# Designing a minibinder for ArsN2

The target is the arsenic resistance N-acetyltransferase ArsN2 from Pseudomonadota.

Target sequence: MIELYLHPIPGSDPGLRTALMAANLPVDDLEEEGRQFFAFNSHGKVVGYGGMEQSGQHTLLRSLVVLPEYQGRGIGSRLPPLMFGHGYRFAMRSVFLLTETAVPFFERLGFRCIERSEAPAEILNTRQASSLCPSSATLMKLVLPEHST

Starting binder: SEEADVEYLVALYDQFKDPLSLEEVKQIVEIALKSKYGDDDFDENYDEYLRILNEVLKRVREKKKQ

Here is the predicted structure of the unmutated complex.
Amino acid sequence: MIELYLHPIPGSDPGLRTALMAANLPVDDLEEEGRQFFAFNSHGKVVGYGGMEQSGQHTLLRSLVVLPEYQGRGIGSRLPPLMFGHGYRFAMRSVFLLTETAVPFFERLGFRCIERSEAPAEILNTRQASSLCPSSATLMKLVLPEHST
Amino acid sequence: SEEADVEYLVALYDQFKDPLSLEEVKQIVEIALKSKYGDDDFDENYDEYLRILNEVLKRVREKKKQ
């Protein structure tokens, strides 16, 4: 198992944009507020990218990509847990995402498919949910552990 | 409280445990507690961080043996 190291990057990172375009993922809103992006490294090389977008009390997982050279090595499933550490101060409870092609992958991580009518308005009003992703994309939800008081 | 932080971080590990290494768990704890304290205050809370980290790793190691 290769070790991964996560570090924050700005939305203006050229590697992020290039990787998202190559994966046919949206790039038009990367520098807007409320987005956090990350690069994932192994042995000094970027192997993937991911992002989170805070919307009200809810988090949208977005822009998750493993670079083609590194696909098929079990890297993709390790990216979300590493990013969720950054949500700790927000007591992050529910994570949403939109996907056209990766429903089985995210189901293995514990996400379940939901109807858009089940999603918070704050998630539906994001640029990803309202315009940038196709209306045919599947909305999925993950519930994270509760914080104790 | 330190126990609340430990319990949450162990529960997060349990949700995703099959792909995560101990080093990746260490990263998650470090990231989460840096987020909680703020980067400027991390050194002031370093003893608390170590106590939480060591307890999380202890519980995770026990779970990996099962």

All structures and outcomes described here come from computation, not from experiment.

## 1. Q15Y

Is the Q15Y variant predicted to bind better or worse than the starting binder?

Result: Worse. Q15, in the binder's first helix, hydrogen-bonds to the backbone of target V143 and rests against L144. Tyrosine keeps that bond but lies against target L142 and P145, while binder F16 loses contact with L142. The large ring may crowd its neighbour.

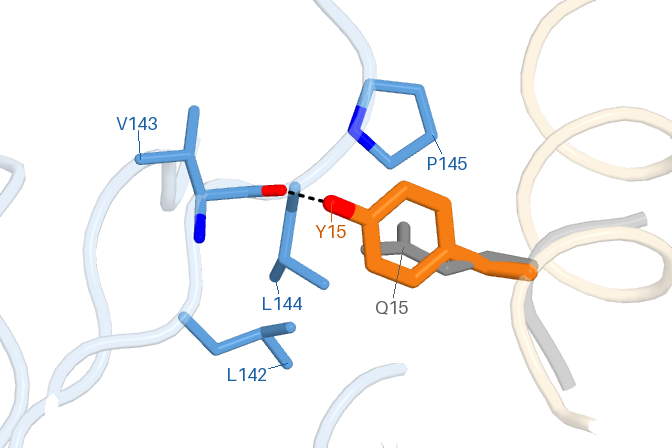
Q15Y, with the old side chain gray, the new one orange, and target L142, V143, L144 and P145 blue. In every panel, a dashed line is a polar contact in that particular model; the description keeps to bonds found in a majority of the models.

## 2. D5Q/S21M

After D5Q/S21M, is the binder expected to attach better than before?

Result: No, it is expected to attach less well. In the binder, first-helix D5 hydrogen-bonds to target Y88, and loop residue S21 grazes target M1. The variant cannot be placed reliably on the target, and neither change can be blamed alone.

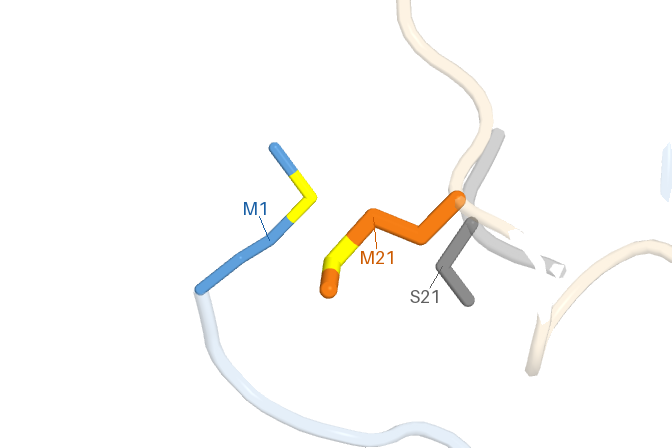
S21M near target M1.

## 3. E7P

Does E7P push the predicted affinity up or down?

Result: Down. Binder E7 makes no lasting target contact, yet the variant has no dependable bound structure. Proline lacks the backbone hydrogen that a helix needs, so it probably distorts the first helix, which carries several interface residues.

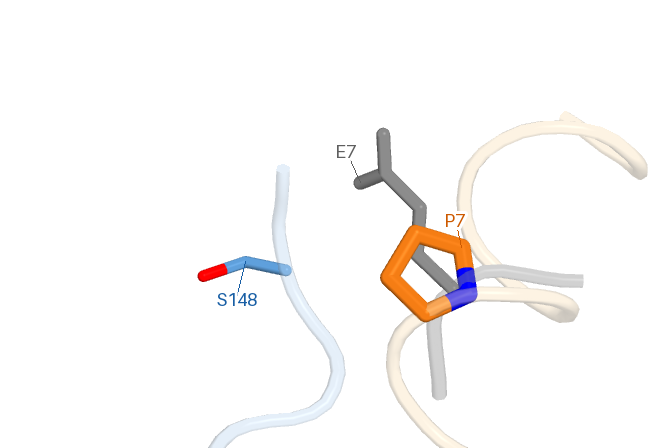
E7P, shown with target S148.

## 4. L12F/Q15K

Would L12F/Q15K be predicted to bind better or worse than the running best?

Result: Neither; about the same, so the starting binder stays. In its first helix, L12 only brushes target L144 and P145, whereas phenylalanine reaches P81, F84 and L144. Binder K15 keeps the bond to target V143. Meanwhile, binder F16, E23 and Q27 lose contact with target L142, E3 and Y5 respectively, so gains and losses may cancel.

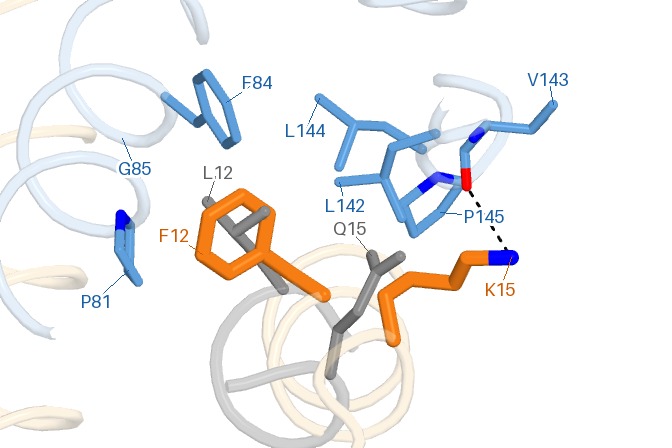
L12F/Q15K among target P81, F84, V143, L144 and P145.

## 5. E24W

Does the modelled binder attach better after E24W?

Result: No, it is predicted to attach less well. E24, in the binder's second helix, forms a salt bridge with target R78. Tryptophan trades this for contact with target P81, and binder Y8 loses target E146. Extra hydrophobic surface seems a poor substitute for the charge pair.

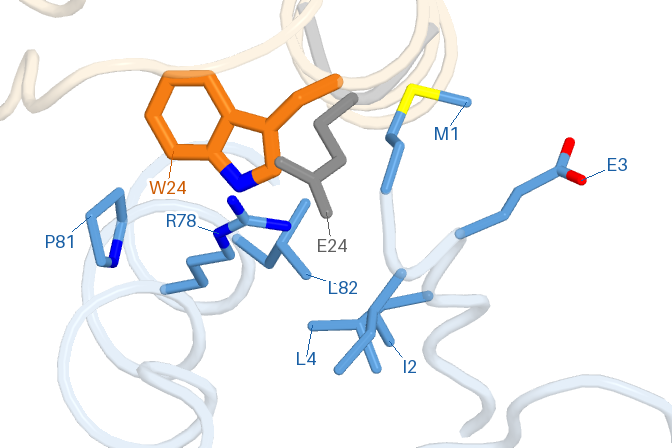
E24W near target R78, P81 and L82.

## 6. Q15V

In your opinion, does Q15V move the computed affinity up or down?

Result: Up, and this design becomes the running best. Valine gives up the hydrogen bond to target V143 and settles against the nonpolar L142 and P145. Binder loop residues K17 and D18 gain backbone-to-backbone hydrogen bonds with target R108, and binder L12 meets target P145. A few contacts lapse, including binder L9 with target Y88. A compact side chain here may let the adjoining loop approach the target.

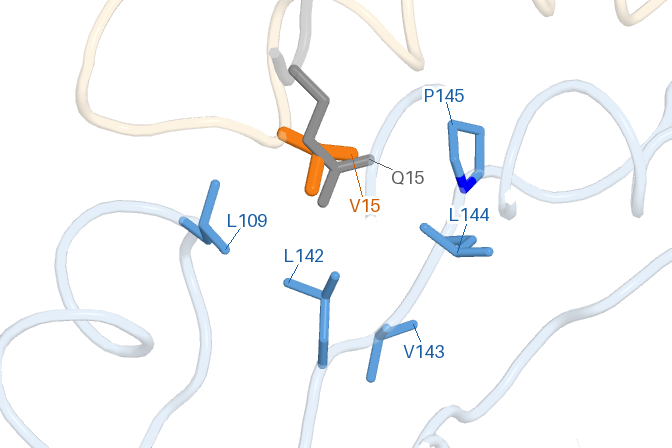
Q15V beside target L142, V143, L144 and P145.

## 7. A32G

Is the A32G variant expected to bind better or worse than the running best?

Result: Far worse. A32, in the binder's second helix, sits against target G85 and Y88, and the variant finds no reliable placement. Glycine removes the methyl group and makes the backbone more flexible, so both the fit and the helix may suffer.

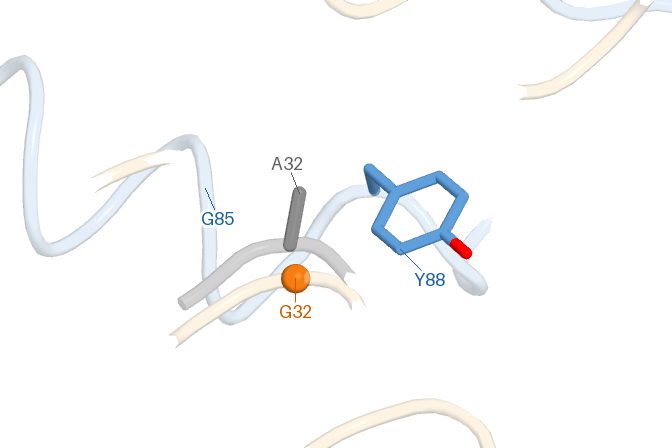
A32G facing target G85 and Y88.

## 8. A32L

With A32L, is the binder predicted to attach better than before?

Result: No, far less well. Leucine touches target L82 and G85, where alanine touches G85 and Y88. Despite some new contacts elsewhere, binder V15 leaves target P145, and the loop loses its backbone bonds to target R108. Together with the glycine result, this suggests a space sized for a methyl group.

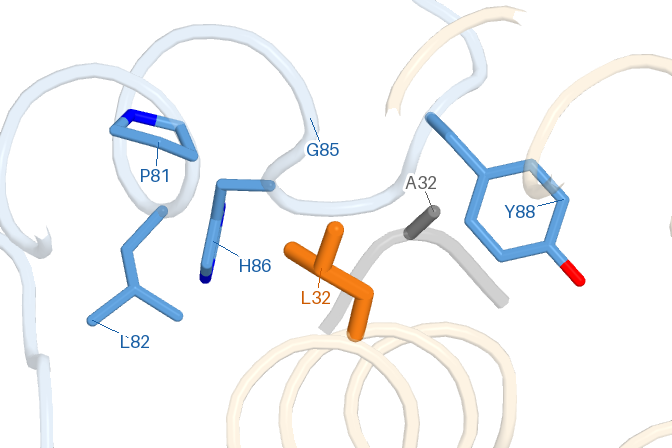
A32L near target L82, G85 and Y88.

## 9. V15K

Which way does V15K push the predicted affinity?

Result: Down. Lysine restores the hydrogen bond to the backbone of target V143 but loses L142, and binder K17 and D18 lose their backbone bonds to target R108. The V143 bond appears to be worth less than the arrangement that valine allows.

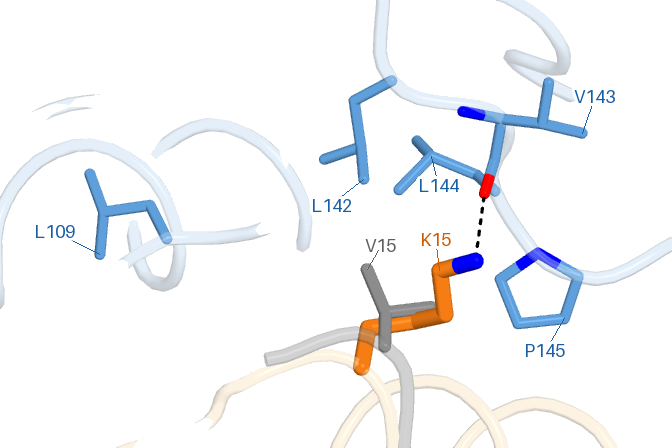
V15K beside target L142, V143 and P145.

## 10. A4M/Y8L

Would A4M/Y8L bind better or worse than the running best in the model?

Result: Far worse, by prediction. In the binder's first helix, A4 hardly reaches target S148, while Y8 spreads across target Y88, P145, E146 and H147. No trustworthy bound structure emerges for the variant. Losing the broad aromatic ring is a plausible cause, but neither change is tested alone.

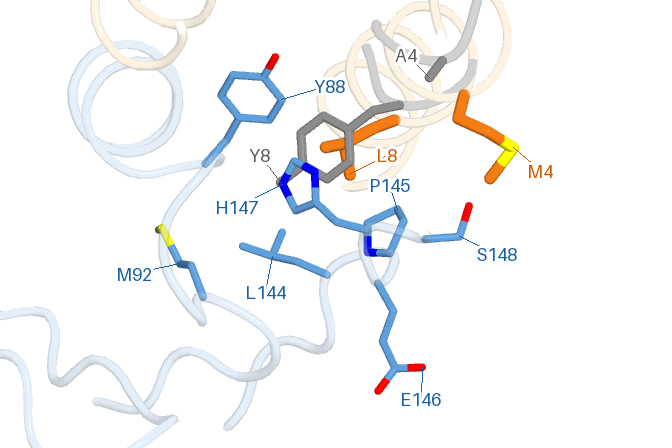
A4M/Y8L with target Y88, P145, E146, H147 and S148.

## 11. A4Y

Can you say whether A4Y makes the modelled binder attach better?

Result: No, predicted binding is much weaker. Alanine only skims target S148, whereas tyrosine leans on H147, and binder K17 loses its backbone bond to target R108. These modest differences do not explain so large a drop.

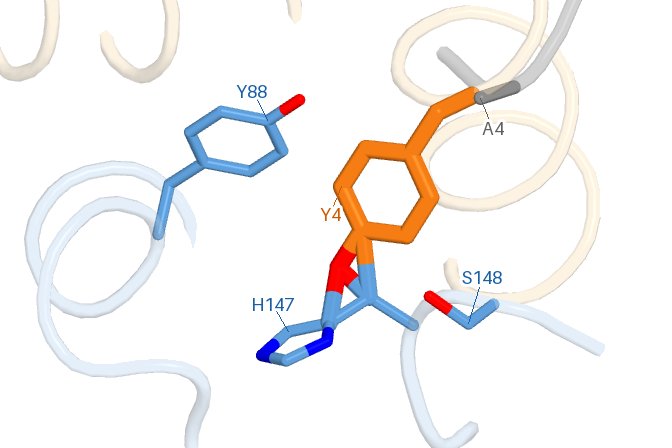
A4Y near target Y88, H147 and S148.

## 12. F16H

Does F16H raise or lower the expected affinity?

Result: It lowers it sharply. F16, in the binder's loop, lies on a hydrophobic patch formed by target P81, F84 and L109. With histidine, the binder's position becomes uncertain. The smaller, more polar ring probably suits this patch poorly.

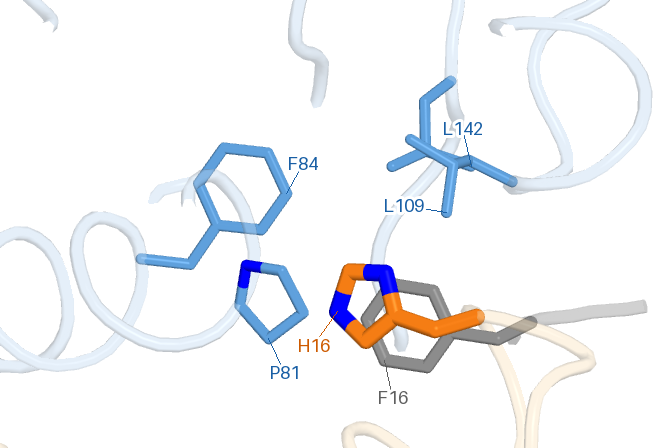
F16H with target P81, F84, L109 and L142.

## 13. V15A

Is V15A predicted to bind better or worse than the running best?

Result: Worse. Alanine still touches target L142 but no longer P145. Binder Y8 also leaves target P145, E146 and H147, while it and binder L12 gain contacts with target F84. Alanine may be too small to hold the first helix against this target loop.

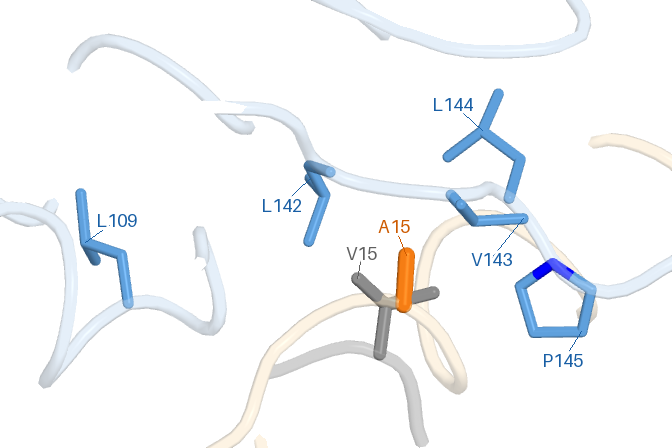
V15A beside target L142 and P145.

## 14. V15M

After V15M, is the binder expected to attach better?

Result: No, less well. Methionine keeps target L142 and P145 and adds L144, and binder L12 and Q27 gain contacts too. As with lysine, however, the loop's backbone bonds to target R108 disappear. A long side chain here may hold the loop away, even while touching more of the target itself.

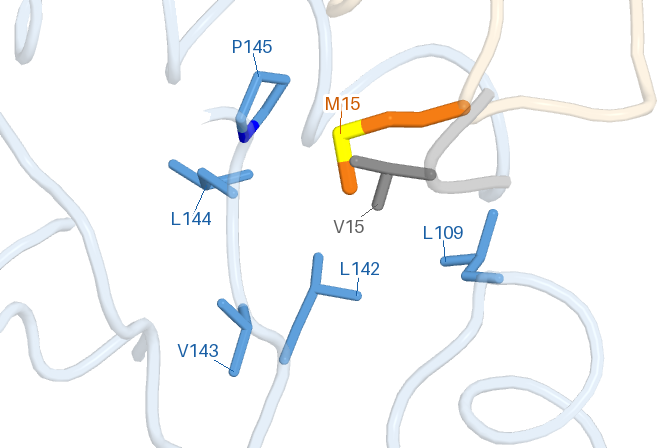
V15M beside target L142, L144 and P145.

## 15. K36R

Do you think K36R sends the computed affinity up or down?

Result: Down. At this position in the binder's second helix, lysine and arginine both lie against target Y88, and both are positive. Binder K17 loses its backbone bond to target R108, but the local contacts offer no clear explanation.

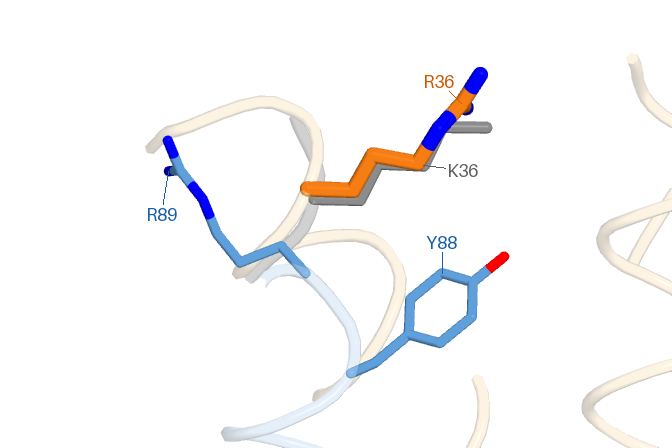
K36R near target Y88 and R89.

## 16. L9F

Would the L9F variant be expected to bind better or worse than the running best?

Result: Better, so L9F is carried forward with Q15V. L9, in the binder's first helix, has no steady target contact at this stage. Phenylalanine reaches target Y88, and this meeting of aromatic side chains seems to outweigh the lost contact between binder Y8 and target E146.

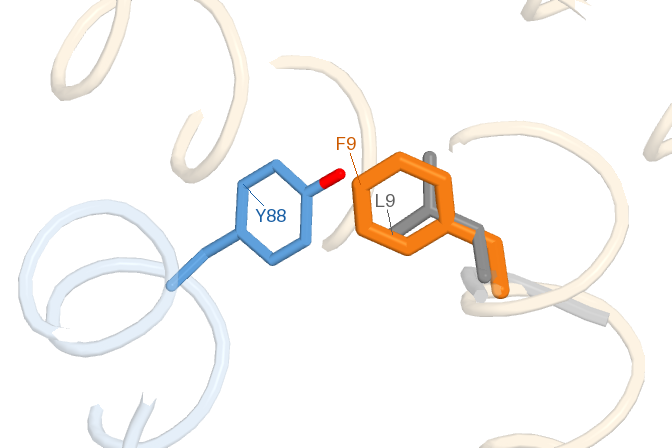
L9F facing target Y88.

## 17. L12F/I31V

Does L12F/I31V make the modelled binder attach better than before?

Result: Yes, it is predicted to attach better, and both changes join the running best. Binder L12 touches only target P145, while F12 also covers P81, F84 and L144. In the second helix, binder V31 keeps target H86 but gives up L82 and G85. Binder S35 gains contact with target H86, although binder E23 comes close to the like-charged target E3. Fuller hydrophobic coverage may explain the gain, but neither change is isolated, and L12F paired with Q15K brings no benefit in design 4.

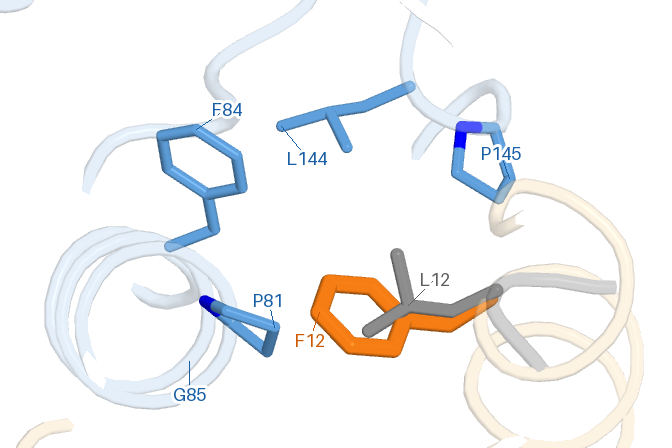
L12F among target P81, F84, L144 and P145.

## 18. E24D/A32G

Does E24D/A32G shift the predicted affinity up or down?

Result: Down. Binder D24 keeps the salt bridge to target R78 and touches L82, while binder G32 scarcely reaches target G85 and Y88. Binder F12 loses target P145, F16 loses target L109, and D18 loses its backbone bond to target R108. Design 7 makes glycine the likelier cause, though the shorter acid may contribute.

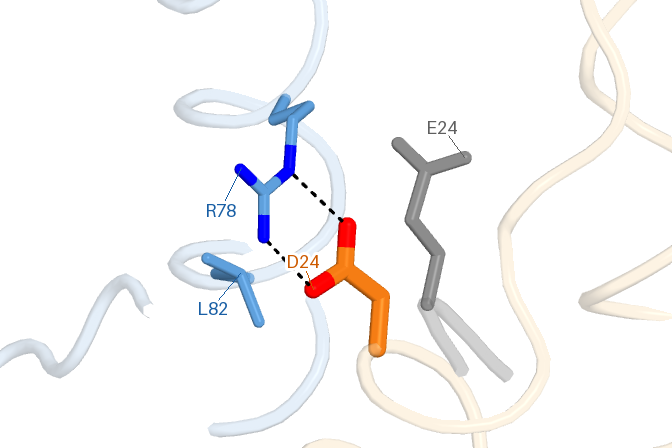
E24D near target R78 and L82.

## 19. D5E

Is D5E predicted to bind better or worse than the running best?

Result: Neither; about the same, and the change is not kept. Glutamate preserves the hydrogen bond to target Y88 and also rests against that residue, while binder Q27 loses a hydrogen bond to target R78. Either acid seems to serve here.

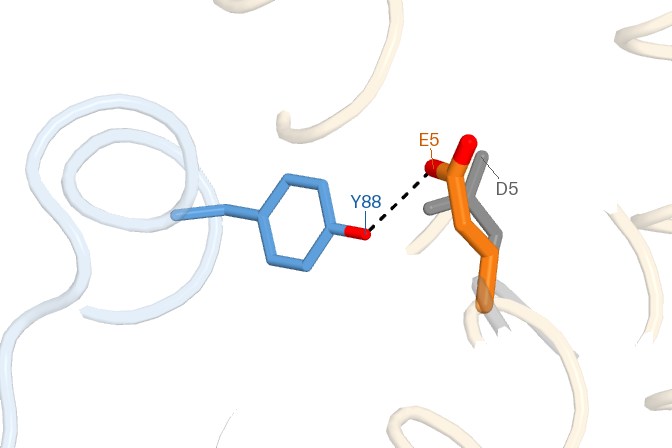
D5E facing target Y88.

## What the predictions favor

The best design overall carries L9F/L12F/Q15V/I31V. It is predicted to bind far better than the starting binder, and its interface is modelled with confidence.

Final binder: SEEADVEYFVAFYDVFKDPLSLEEVKQIVEVALKSKYGDDDFDENYDEYLRILNEVLKRVREKKKQ

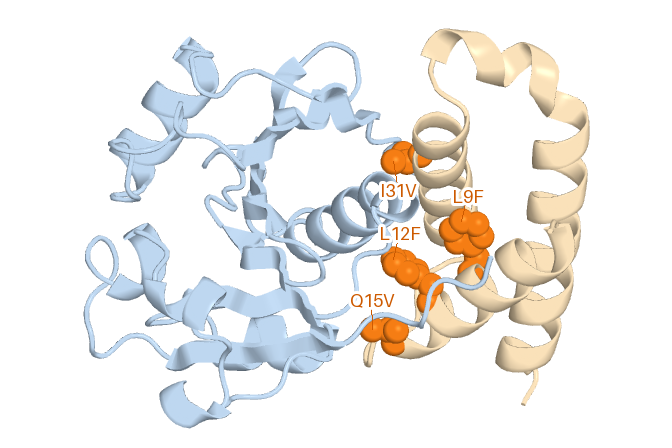
The final complex, with the target pale blue, the binder pale orange and the side chains that differ from the start as orange spheres.

The predictions favor aromatic side chains over the target's hydrophobic surface. Binder F12 and F16 share target P81 and F84, while binder Y8 and F9 meet target Y88. Two positions appear sensitive to size: valine at binder position 15 outperforms glutamine, lysine, alanine and methionine, and alanine at 32 outperforms both glycine and leucine.

Around this core, the predictions favor an acid at binder position 24 for target R78, either acid at position 5 for target Y88, and a loop that brings the backbone of binder K17 and D18 to target R108.

They disfavor proline within the binder's first helix, histidine at 16, tyrosine at 4 or 15, tryptophan at 24 and arginine at 36. Added contacts do not appear to pay when they cost the loop its backbone bonds to target R108.